Q: What is the target, and where is the site?

A: It is the succinoglycan biosynthesis protein ExoI from Pseudomonadota, possibly just one domain of it. The site spans strands, loops and helices and is rich in acidic side chains. The binding labels here all rest on evaluating modelled interfaces, so structures and outcomes alike are computed, not measured.

Q: The target sequence is: MGARMRYASAALVAVLAACTPEPAKQAEPMMADSGVVSEIVGVATVSDGSTIRIGQRRIRFDGVATPGQGSMCGDVNVYRGAADALRQITRSNQVSCRISDAPDSSGRDIAQCSVEGADLGEYMVTNGWAREVPRDSGGAYAEEEAAARVAGLGVWNASCPANLWRGRDYSE

The starting binder is: SLEEARKLLEEAAKAYNELGEKMGLPIEEPLAMMVARAKEIEEKYPDLFISVNIKGNKIKFKLRPIRREGQQQ

Folding the sequences together gives this model.
Amino acid sequence: MGARMRYASAALVAVLAACTPEPAKQAEPMMADSGVVSEIVGVATVSDGSTIRIGQRRIRFDGVATPGQGSMCGDVNVYRGAADALRQITRSNQVSCRISDAPDSSGRDIAQCSVEGADLGEYMVTNGWAREVPRDSGGAYAEEEAAARVAGLGVWNASCPANLWRGRDYSE
Amino acid sequence: SLEEARKLLEEAAKAYNELGEKMGLPIEEPLAMMVARAKEIEEKYPDLFISVNIKGNKIKFKLRPIRREGQQQ
Repeated sequence: MGARMRYASAALVAVLAACTPEPAKQAEPMMADSGVVSEIVGVATVSDGSTIRIGQRRIRFDGVATPGQGSMCGDVNVYRGAADALRQITRSNQVSCRISDAPDSSGRDIAQCSVEGADLGEYMVTNGWAREVPRDSGGAYAEEEAAARVAGLGVWNASCPANLWRGRDYSE
Repeated sequence: SLEEARKLLEEAAKAYNELGEKMGLPIEEPLAMMVARAKEIEEKYPDLFISVNIKGNKIKFKLRPIRREGQQQ
């Protein structure tokens, strides 16, 4: 009698269950050295609204433009405002950048970067701190820019001067 | 290819949006699943950049080629 009751008591109930696998946190920058991999992951230092540094790499976001140093909309310093917005999303987060083969004329890597899947170029355009450069983005941010313009966000605020972009043409 | 990656992403976004609605999940849960799937696809298609976003309580994605040596310079 006893033996059947004992294993029927399911001492193996400890099977437990269940649990969830947990995600592994990646703390350090990953410098991929496969020779053809163009990805860097790490904590970013923000230089301006479209430029970051990860380790020794200076990285510019592909397909967007942000206000130059000294740019003002009324009393608002939109150069600083853009940099601050980028600091907010990157603070305490790892930034993942997939880097194009050729740097820009000032030696910055050109990249598409994300935090938790969210494209940082798109984030900057969505919040009105950047505009799209369609010849580089292929129109990828057109909806986000249109919405930011309608909402009068950041560089689309009515207080912004007509020459905010200093004559540069971003139309294609 | 870019079309293969797009098809996989479309299928994943549809599946995770449906799962979230069917199960009444907070959007963050199916979003995390989509982000993980997007990373898997980027590993298979290393010339692509994939981003994930929420618009109208739906998971959306964008897919862009990464510019390579000699292609645009």

Each candidate modifies the incumbent, the best design so far. What happens with Arg6→Lys/Val35→Arg/Glu43→Asp?

A: It ranks higher and becomes the incumbent. In the binder's second helix, Val35 lies against target Glu116 and Gly117; arginine keeps that packing and adds a hydrogen bond to the Glu116 backbone. Asp43 forms a salt bridge with target Arg98, replacing the one from binder Glu42, while position 6 stays off the interface. The new contacts may help, but no change is tested alone.

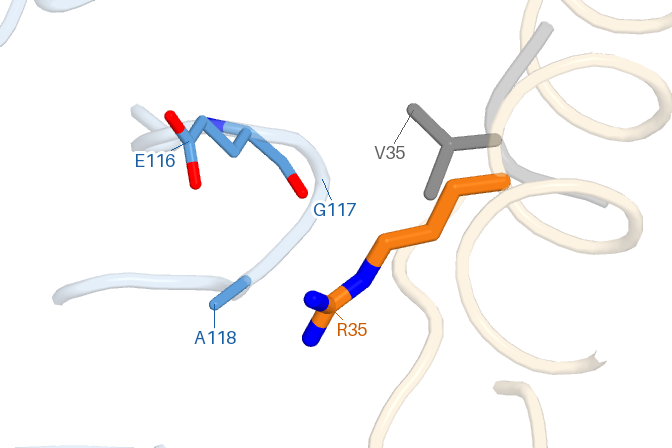
Val35→Arg beside Glu116, Gly117 and Ala118, with the old side chain gray, the new one orange and target residues blue. Only one of the repeated predictions is pictured each time, with dashes for its possible hydrogen bonds; only those that persist from model to model count as bonds in the text.

Q: How does Val52→Asn/Lys55→Arg/Lys62→Met fare?

A: It is a large predicted loss, with no reliable placement on the target. In the incumbent's strands, Val52 bonds backbone to backbone with target Gly117, Lys55 pairs with target Glu143, and Lys62 with target Glu144. Arginine preserves a positive charge but methionine removes one, a plausible cost beside these glutamates.

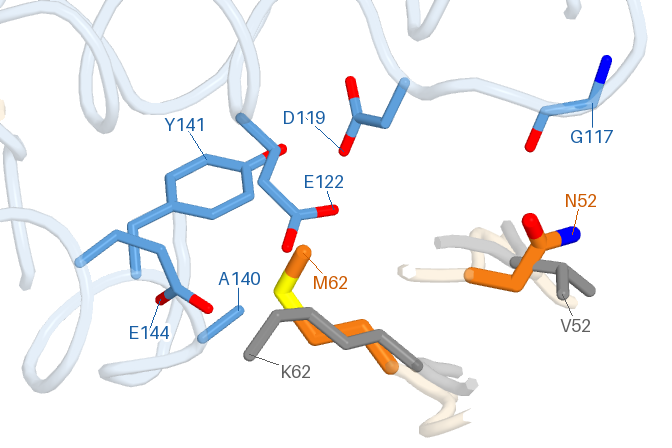
Lys62→Met and Val52→Asn, with target Gly117, Glu122 and Glu144.

Q: What about Arg35→Gln/Tyr45→Trp/Arg67→Phe?

A: Predicted affinity is much lower, and the docking is uncertain. The binder's loop residue Arg67 forms salt bridges with target Asp62 and Asp136, which phenylalanine cannot make. Gln35 also gives up a charge, and Trp45 enlarges a loop residue whose backbone bonds to target Arg98. Any of these could contribute.

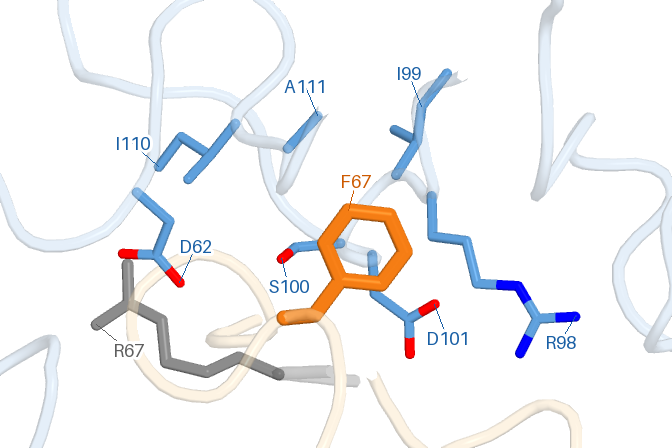
Arg67→Phe, with target Asp62, Ser100 and Asp101.

Q: And Asp43→Ile/Asn53→Gln/Arg68→His?

A: This ranks far lower. Ile43 loses the salt bridge to target Arg98, which pairs with binder Glu42 again as the neighbouring backbone bonds rearrange. Gln53 gains a hydrogen bond to target Glu122, and His68, like the arginine before it, only grazes the target. These modest shifts do not readily explain so large a drop.

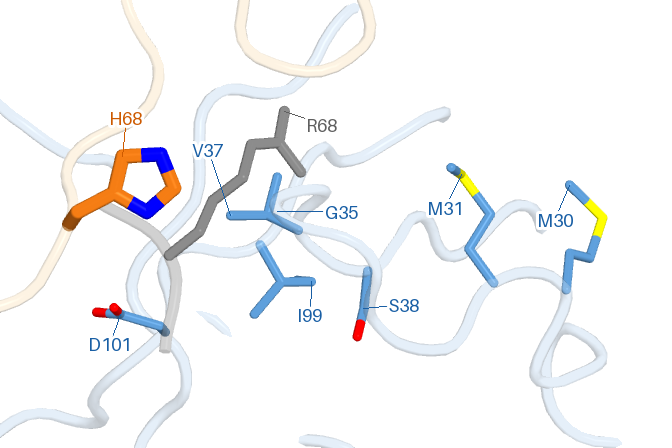
Arg68→His, with target Val37 and Asp101.

Q: What comes of Arg35→His/Phe49→Tyr/Arg64→Ala?

A: It is a much poorer predicted binder, without a dependable bound position. Arg64, on the binder's second strand, forms a salt bridge with target Asp62, hydrogen-bonds to Gln112 and Tyr141, and rests against Ser137 and Ala140. Alanine can supply little of that. Tyr49 also adds a hydroxyl to a packed ring and His35 shortens the reach toward target Glu116, so the cause may be shared.

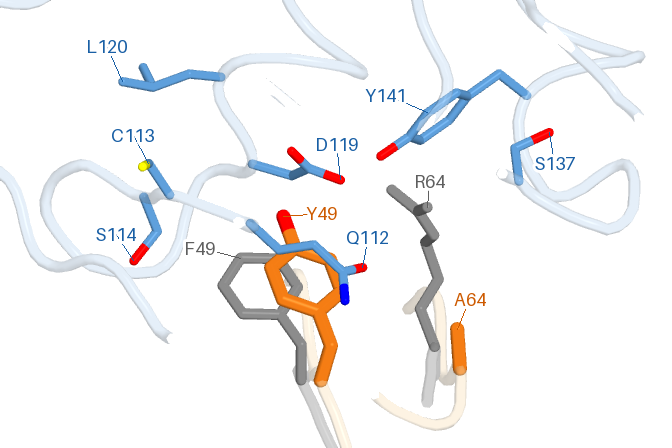
Arg64→Ala and Phe49→Tyr, with target Gln112, Asp119 and Tyr141.

Q: How about Arg67→Thr/Arg68→His/Glu69→Asp?

A: It is predicted to bind far worse, and no clear arrangement emerges. In this binder loop, Arg68 contributes little contact and Glu69 bonds to target Asp101 through its backbone. The likeliest cost is therefore Thr67, too short and uncharged to bridge target Asp62 and Asp136.

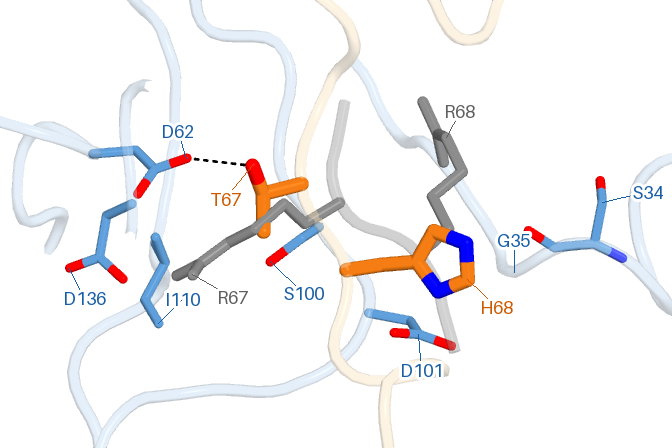
Arg67→Thr and Arg68→His, with target Asp62, Asp101 and Asp136.

Q: Where does Lys62→Ser/Arg64→Thr/Ile66→Leu land?

A: It ranks far below the incumbent, with its position unresolved. Short, neutral side chains replace the long, positive ones that reach target Glu144 and Asp62, probably weakening the charge match. Leu66 also reshapes a binder loop residue that sits against target Arg98, Ser100 and Gln112.

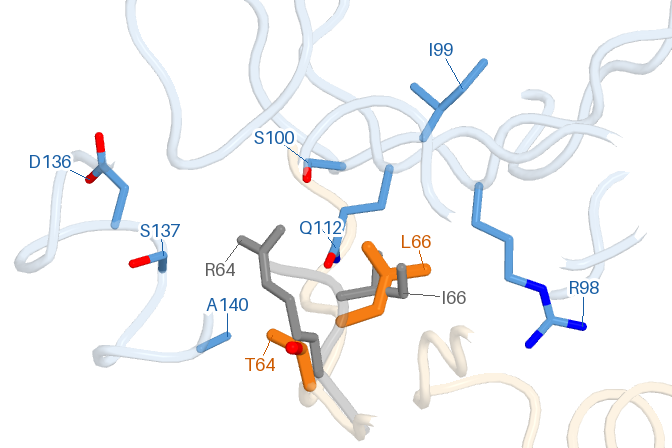
Arg64→Thr and Ile66→Leu, with target Arg98, Gln112 and Ala140.

Q: What does Lys39→Arg/Phe49→Leu/Arg67→Lys do?

A: Predicted affinity is far lower, and the model finds no convincing fit. Positive charge survives both at binder position 39, which pairs with target Glu39, and at 67. Phe49, on the binder's first strand, covers target Gln112, Cys113, Ser114 and Asp119. The smaller leucine may fill that surface poorly, though its effect is not isolated.

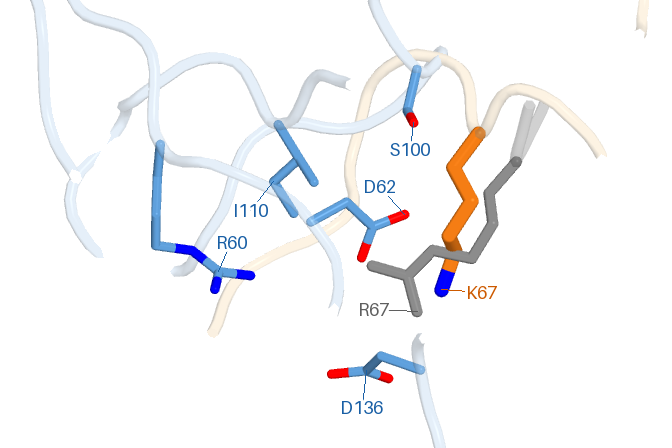
Arg67→Lys, with target Arg60, Asp62 and Asp136.

Q: And Leu48→Ser/Arg64→Tyr/Arg68→Ser?

A: The result is a large predicted loss, with no trustworthy complex. Tyrosine offers bulk and a hydroxyl but cannot replace the salt bridge from binder Arg64 to target Asp62. Leu48 bonds to target Arg98 through its backbone, so serine might instead matter by loosening the binder's strand. Ser68 removes only a glancing contact.

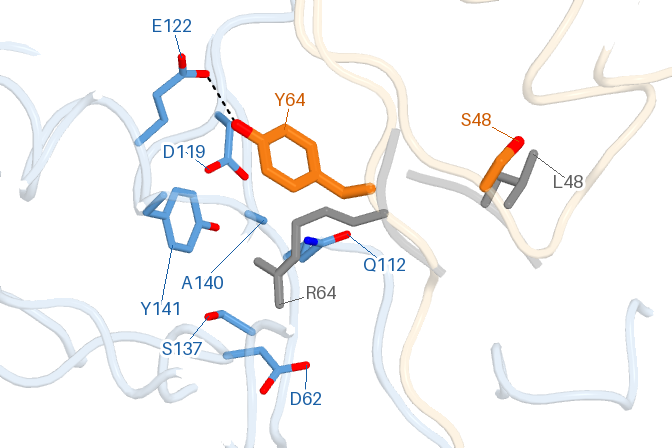
Arg64→Tyr and Leu48→Ser, with target Asp62, Gln112 and Tyr141.

Q: What happens with Arg64→His/Arg67→Tyr/Arg68→His?

A: It ranks much lower and cannot be placed with confidence. Histidine is usually neutral, as is tyrosine, so the binder's salt bridges to target Asp62 and Asp136 would probably disappear. Rings seem poor substitutes for flexible, charged side chains in this acidic patch.

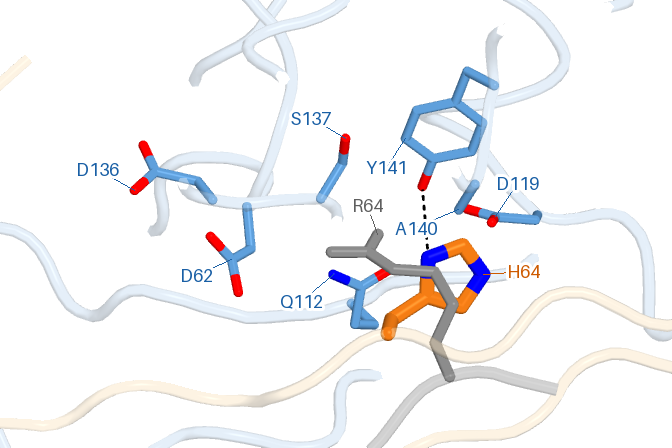
Arg64→His, with target Asp62, Asp136 and Tyr141.

Q: How does Pro46→Leu/Leu48→Phe/Asn53→His compare?

A: This is a far poorer predicted binder whose docking is doubtful. Binder Pro46 and Asn53 only brush target Arg98 and Glu122, respectively, and Leu48 uses its backbone, so the contacts explain little. Losing proline's rigidity and enlarging residue 48 might distort the stretch facing Arg98.

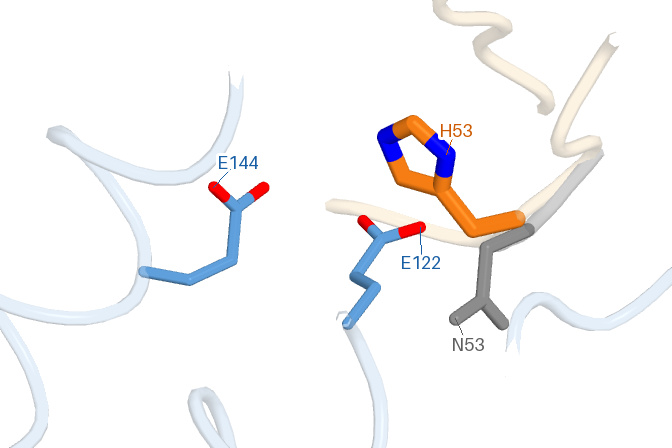
Asn53→His, with target Glu122 and Glu144.

Q: What about Ala13→Val/Pro30→Thr/Met33→Leu?

A: It is a predicted gain, and all three changes carry into the new incumbent. These positions lie in the binder's helices and make no lasting target contact before or after. Binder Arg35 now also packs against target Ala118. Altered helix shape or internal packing could be responsible, but that is an inference.

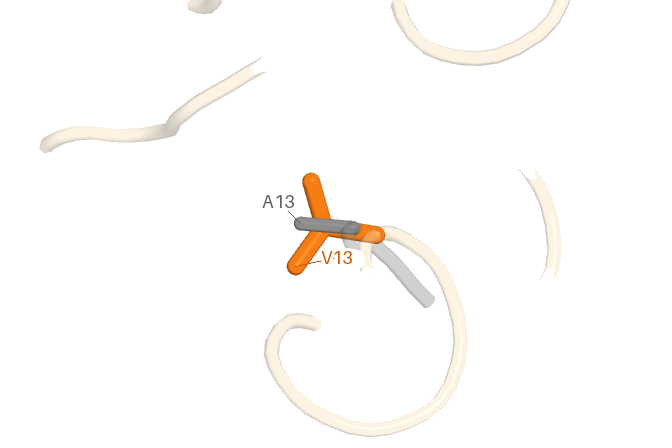
Ala13→Val, with no target residue near enough to be drawn.

Q: And Glu42→Asp/Asn53→Ser/Arg64→Gln?

A: Predicted affinity falls steeply, and the bound arrangement is unclear. Binder Glu42 lies against target Arg98, and Asn53 now hydrogen-bonds to target Glu122; both replacements are shorter. Gln64 can donate hydrogen bonds but lacks arginine's reach and its charge for target Asp62, a likely contributor.

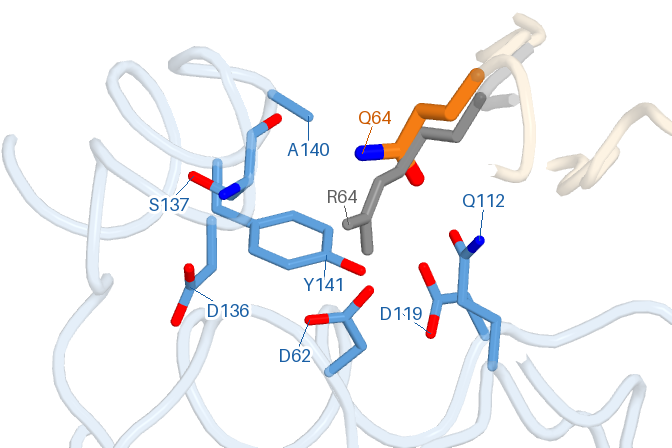
Arg64→Gln, with target Asp62, Gln112 and Tyr141.

Q: What comes of Phe49→Tyr/Val52→Phe/Arg64→His?

A: It is predicted to bind much worse, with no settled position. His64 probably forfeits the salt bridge to target Asp62. On the binder's first strand, Tyr49 adds polarity against target residues Gln112 to Ser114, and bulky Phe52 could disturb the backbone bond to target Gly117.

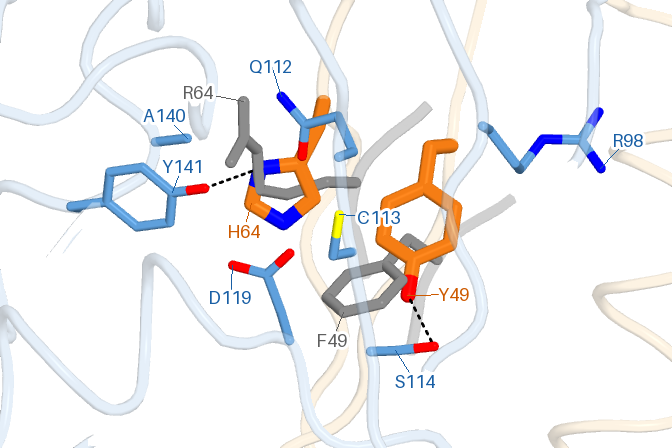
Arg64→His and Phe49→Tyr, with target Gln112, Ser114 and Tyr141.

Q: How does Asp43→Glu/Leu63→Val/Arg67→Lys fare?

A: It ranks higher and takes over as incumbent. In the previous one, binder Arg67 bridges only to target Asp62. Lys67 pairs with both Asp62 and Asp136, bonds to the Asp136 backbone, and keeps the backbone link to Asp101. Binder Lys62 gains a salt bridge to target Glu122 as Asn53 loses its bond there. Position 43 only skims target Arg98 either way, and 63 stays off the interface.

Lysine may drive the gain, though it is not isolated. Its fit here suggests that the earlier loss with Lys67 owes more to Lys39→Arg or Phe49→Leu.

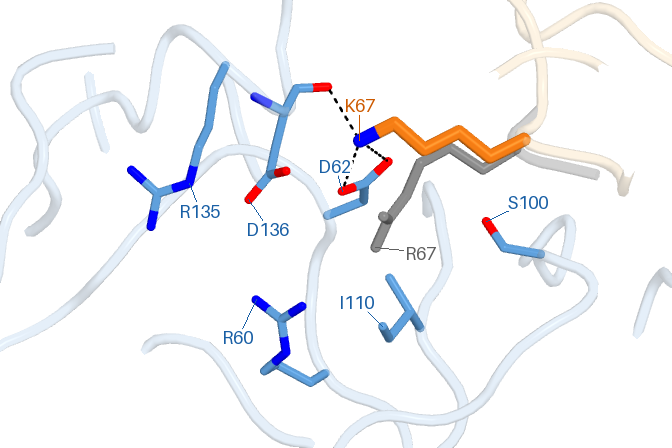
Arg67→Lys, with target Asp62, Arg135 and Asp136.

Q: What about Tyr45→Arg/Asn53→Leu/Arg64→Gln?

A: This brings a large predicted loss and no credible docking. Binder Arg64 now also bonds to the target's Asp136 backbone, and glutamine is unlikely to sustain its network. Arg45 puts positive charge near target Arg98, while Leu53 puts a nonpolar group near target Glu122; both could add to the cost.

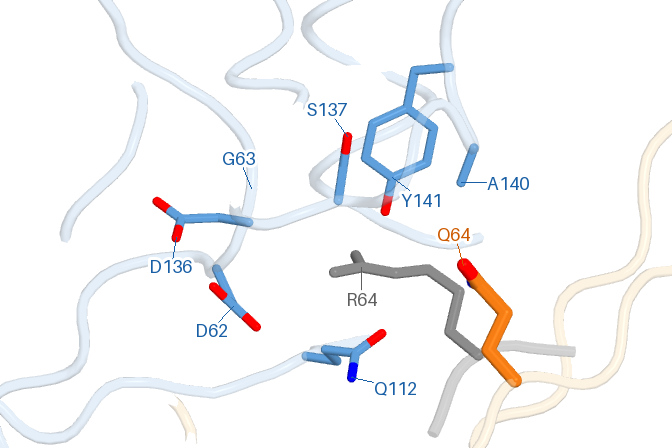
Arg64→Gln, with target Asp62, Asp136 and Tyr141.

Q: And Glu43→Asn/Lys62→Leu/Arg64→His?

A: It ranks far lower, its placement again uncertain. Leu62 cannot form lysine's salt bridges with target Glu122 and Glu144, and His64 is a weak partner for target Asp62. Binder position 43 has little contact to lose, so the missing positive charges are the more likely explanation.

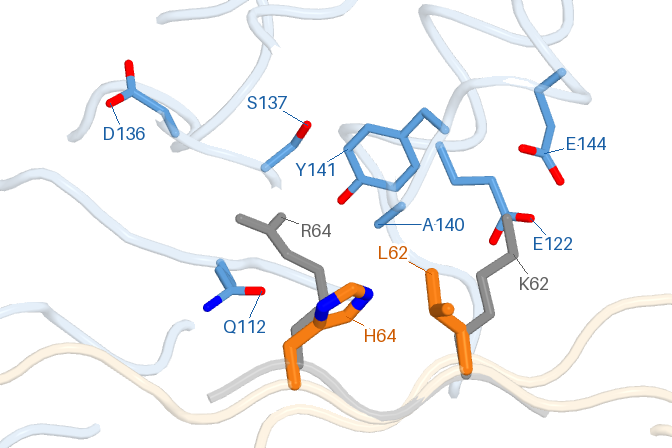
Arg64→His and Lys62→Leu, with target Glu122, Tyr141 and Glu144.

Q: Which design is best overall?

A: The incumbent from Asp43→Glu/Leu63→Val/Arg67→Lys ranks far above the start and has a confidently predicted interface. Position 43 is back to glutamate, leaving the net changes Arg6→Lys/Ala13→Val/Pro30→Thr/Met33→Leu/Val35→Arg/Leu63→Val/Arg67→Lys.

Its sequence is: SLEEAKKLLEEAVKAYNELGEKMGLPIEETLALMRARAKEIEEKYPDLFISVNIKGNKIKFKVRPIKREGQQQ

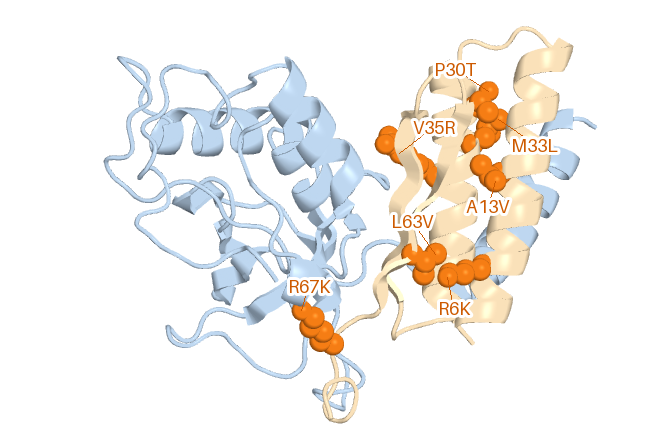
The whole final complex, with the target pale blue, the binder pale orange and side chains that differ from the start as orange spheres.

Q: What does this target want from a binder?

A: The predictions favor long, positive side chains facing its acidic patches. Binder Arg64 is central, pairing with target Asp62 and bonding to Gln112 and Tyr141; every candidate replacing it ranks far lower, though always with other changes. Lys62 serves target Glu122 and Glu144, Lys55 serves Glu143, and lysine or arginine at 67 serves Asp62 and Asp136.

They also favor close packing: binder Phe49 over target Gln112 to Ser114, Ile66 against Arg98 and Gln112, and Arg35 against Gly117 and Ala118. The backbone at binder positions 42, 45 and 48 should stay placed to bond with target Arg98, at 52 with Gly117, and at 67 and 69 with Asp101.

The changes to avoid, on these predictions, are neutral replacements at binder positions 62, 64 and 67 and, more tentatively, substitutions for Phe49 or reshaping of the stretch facing target Arg98.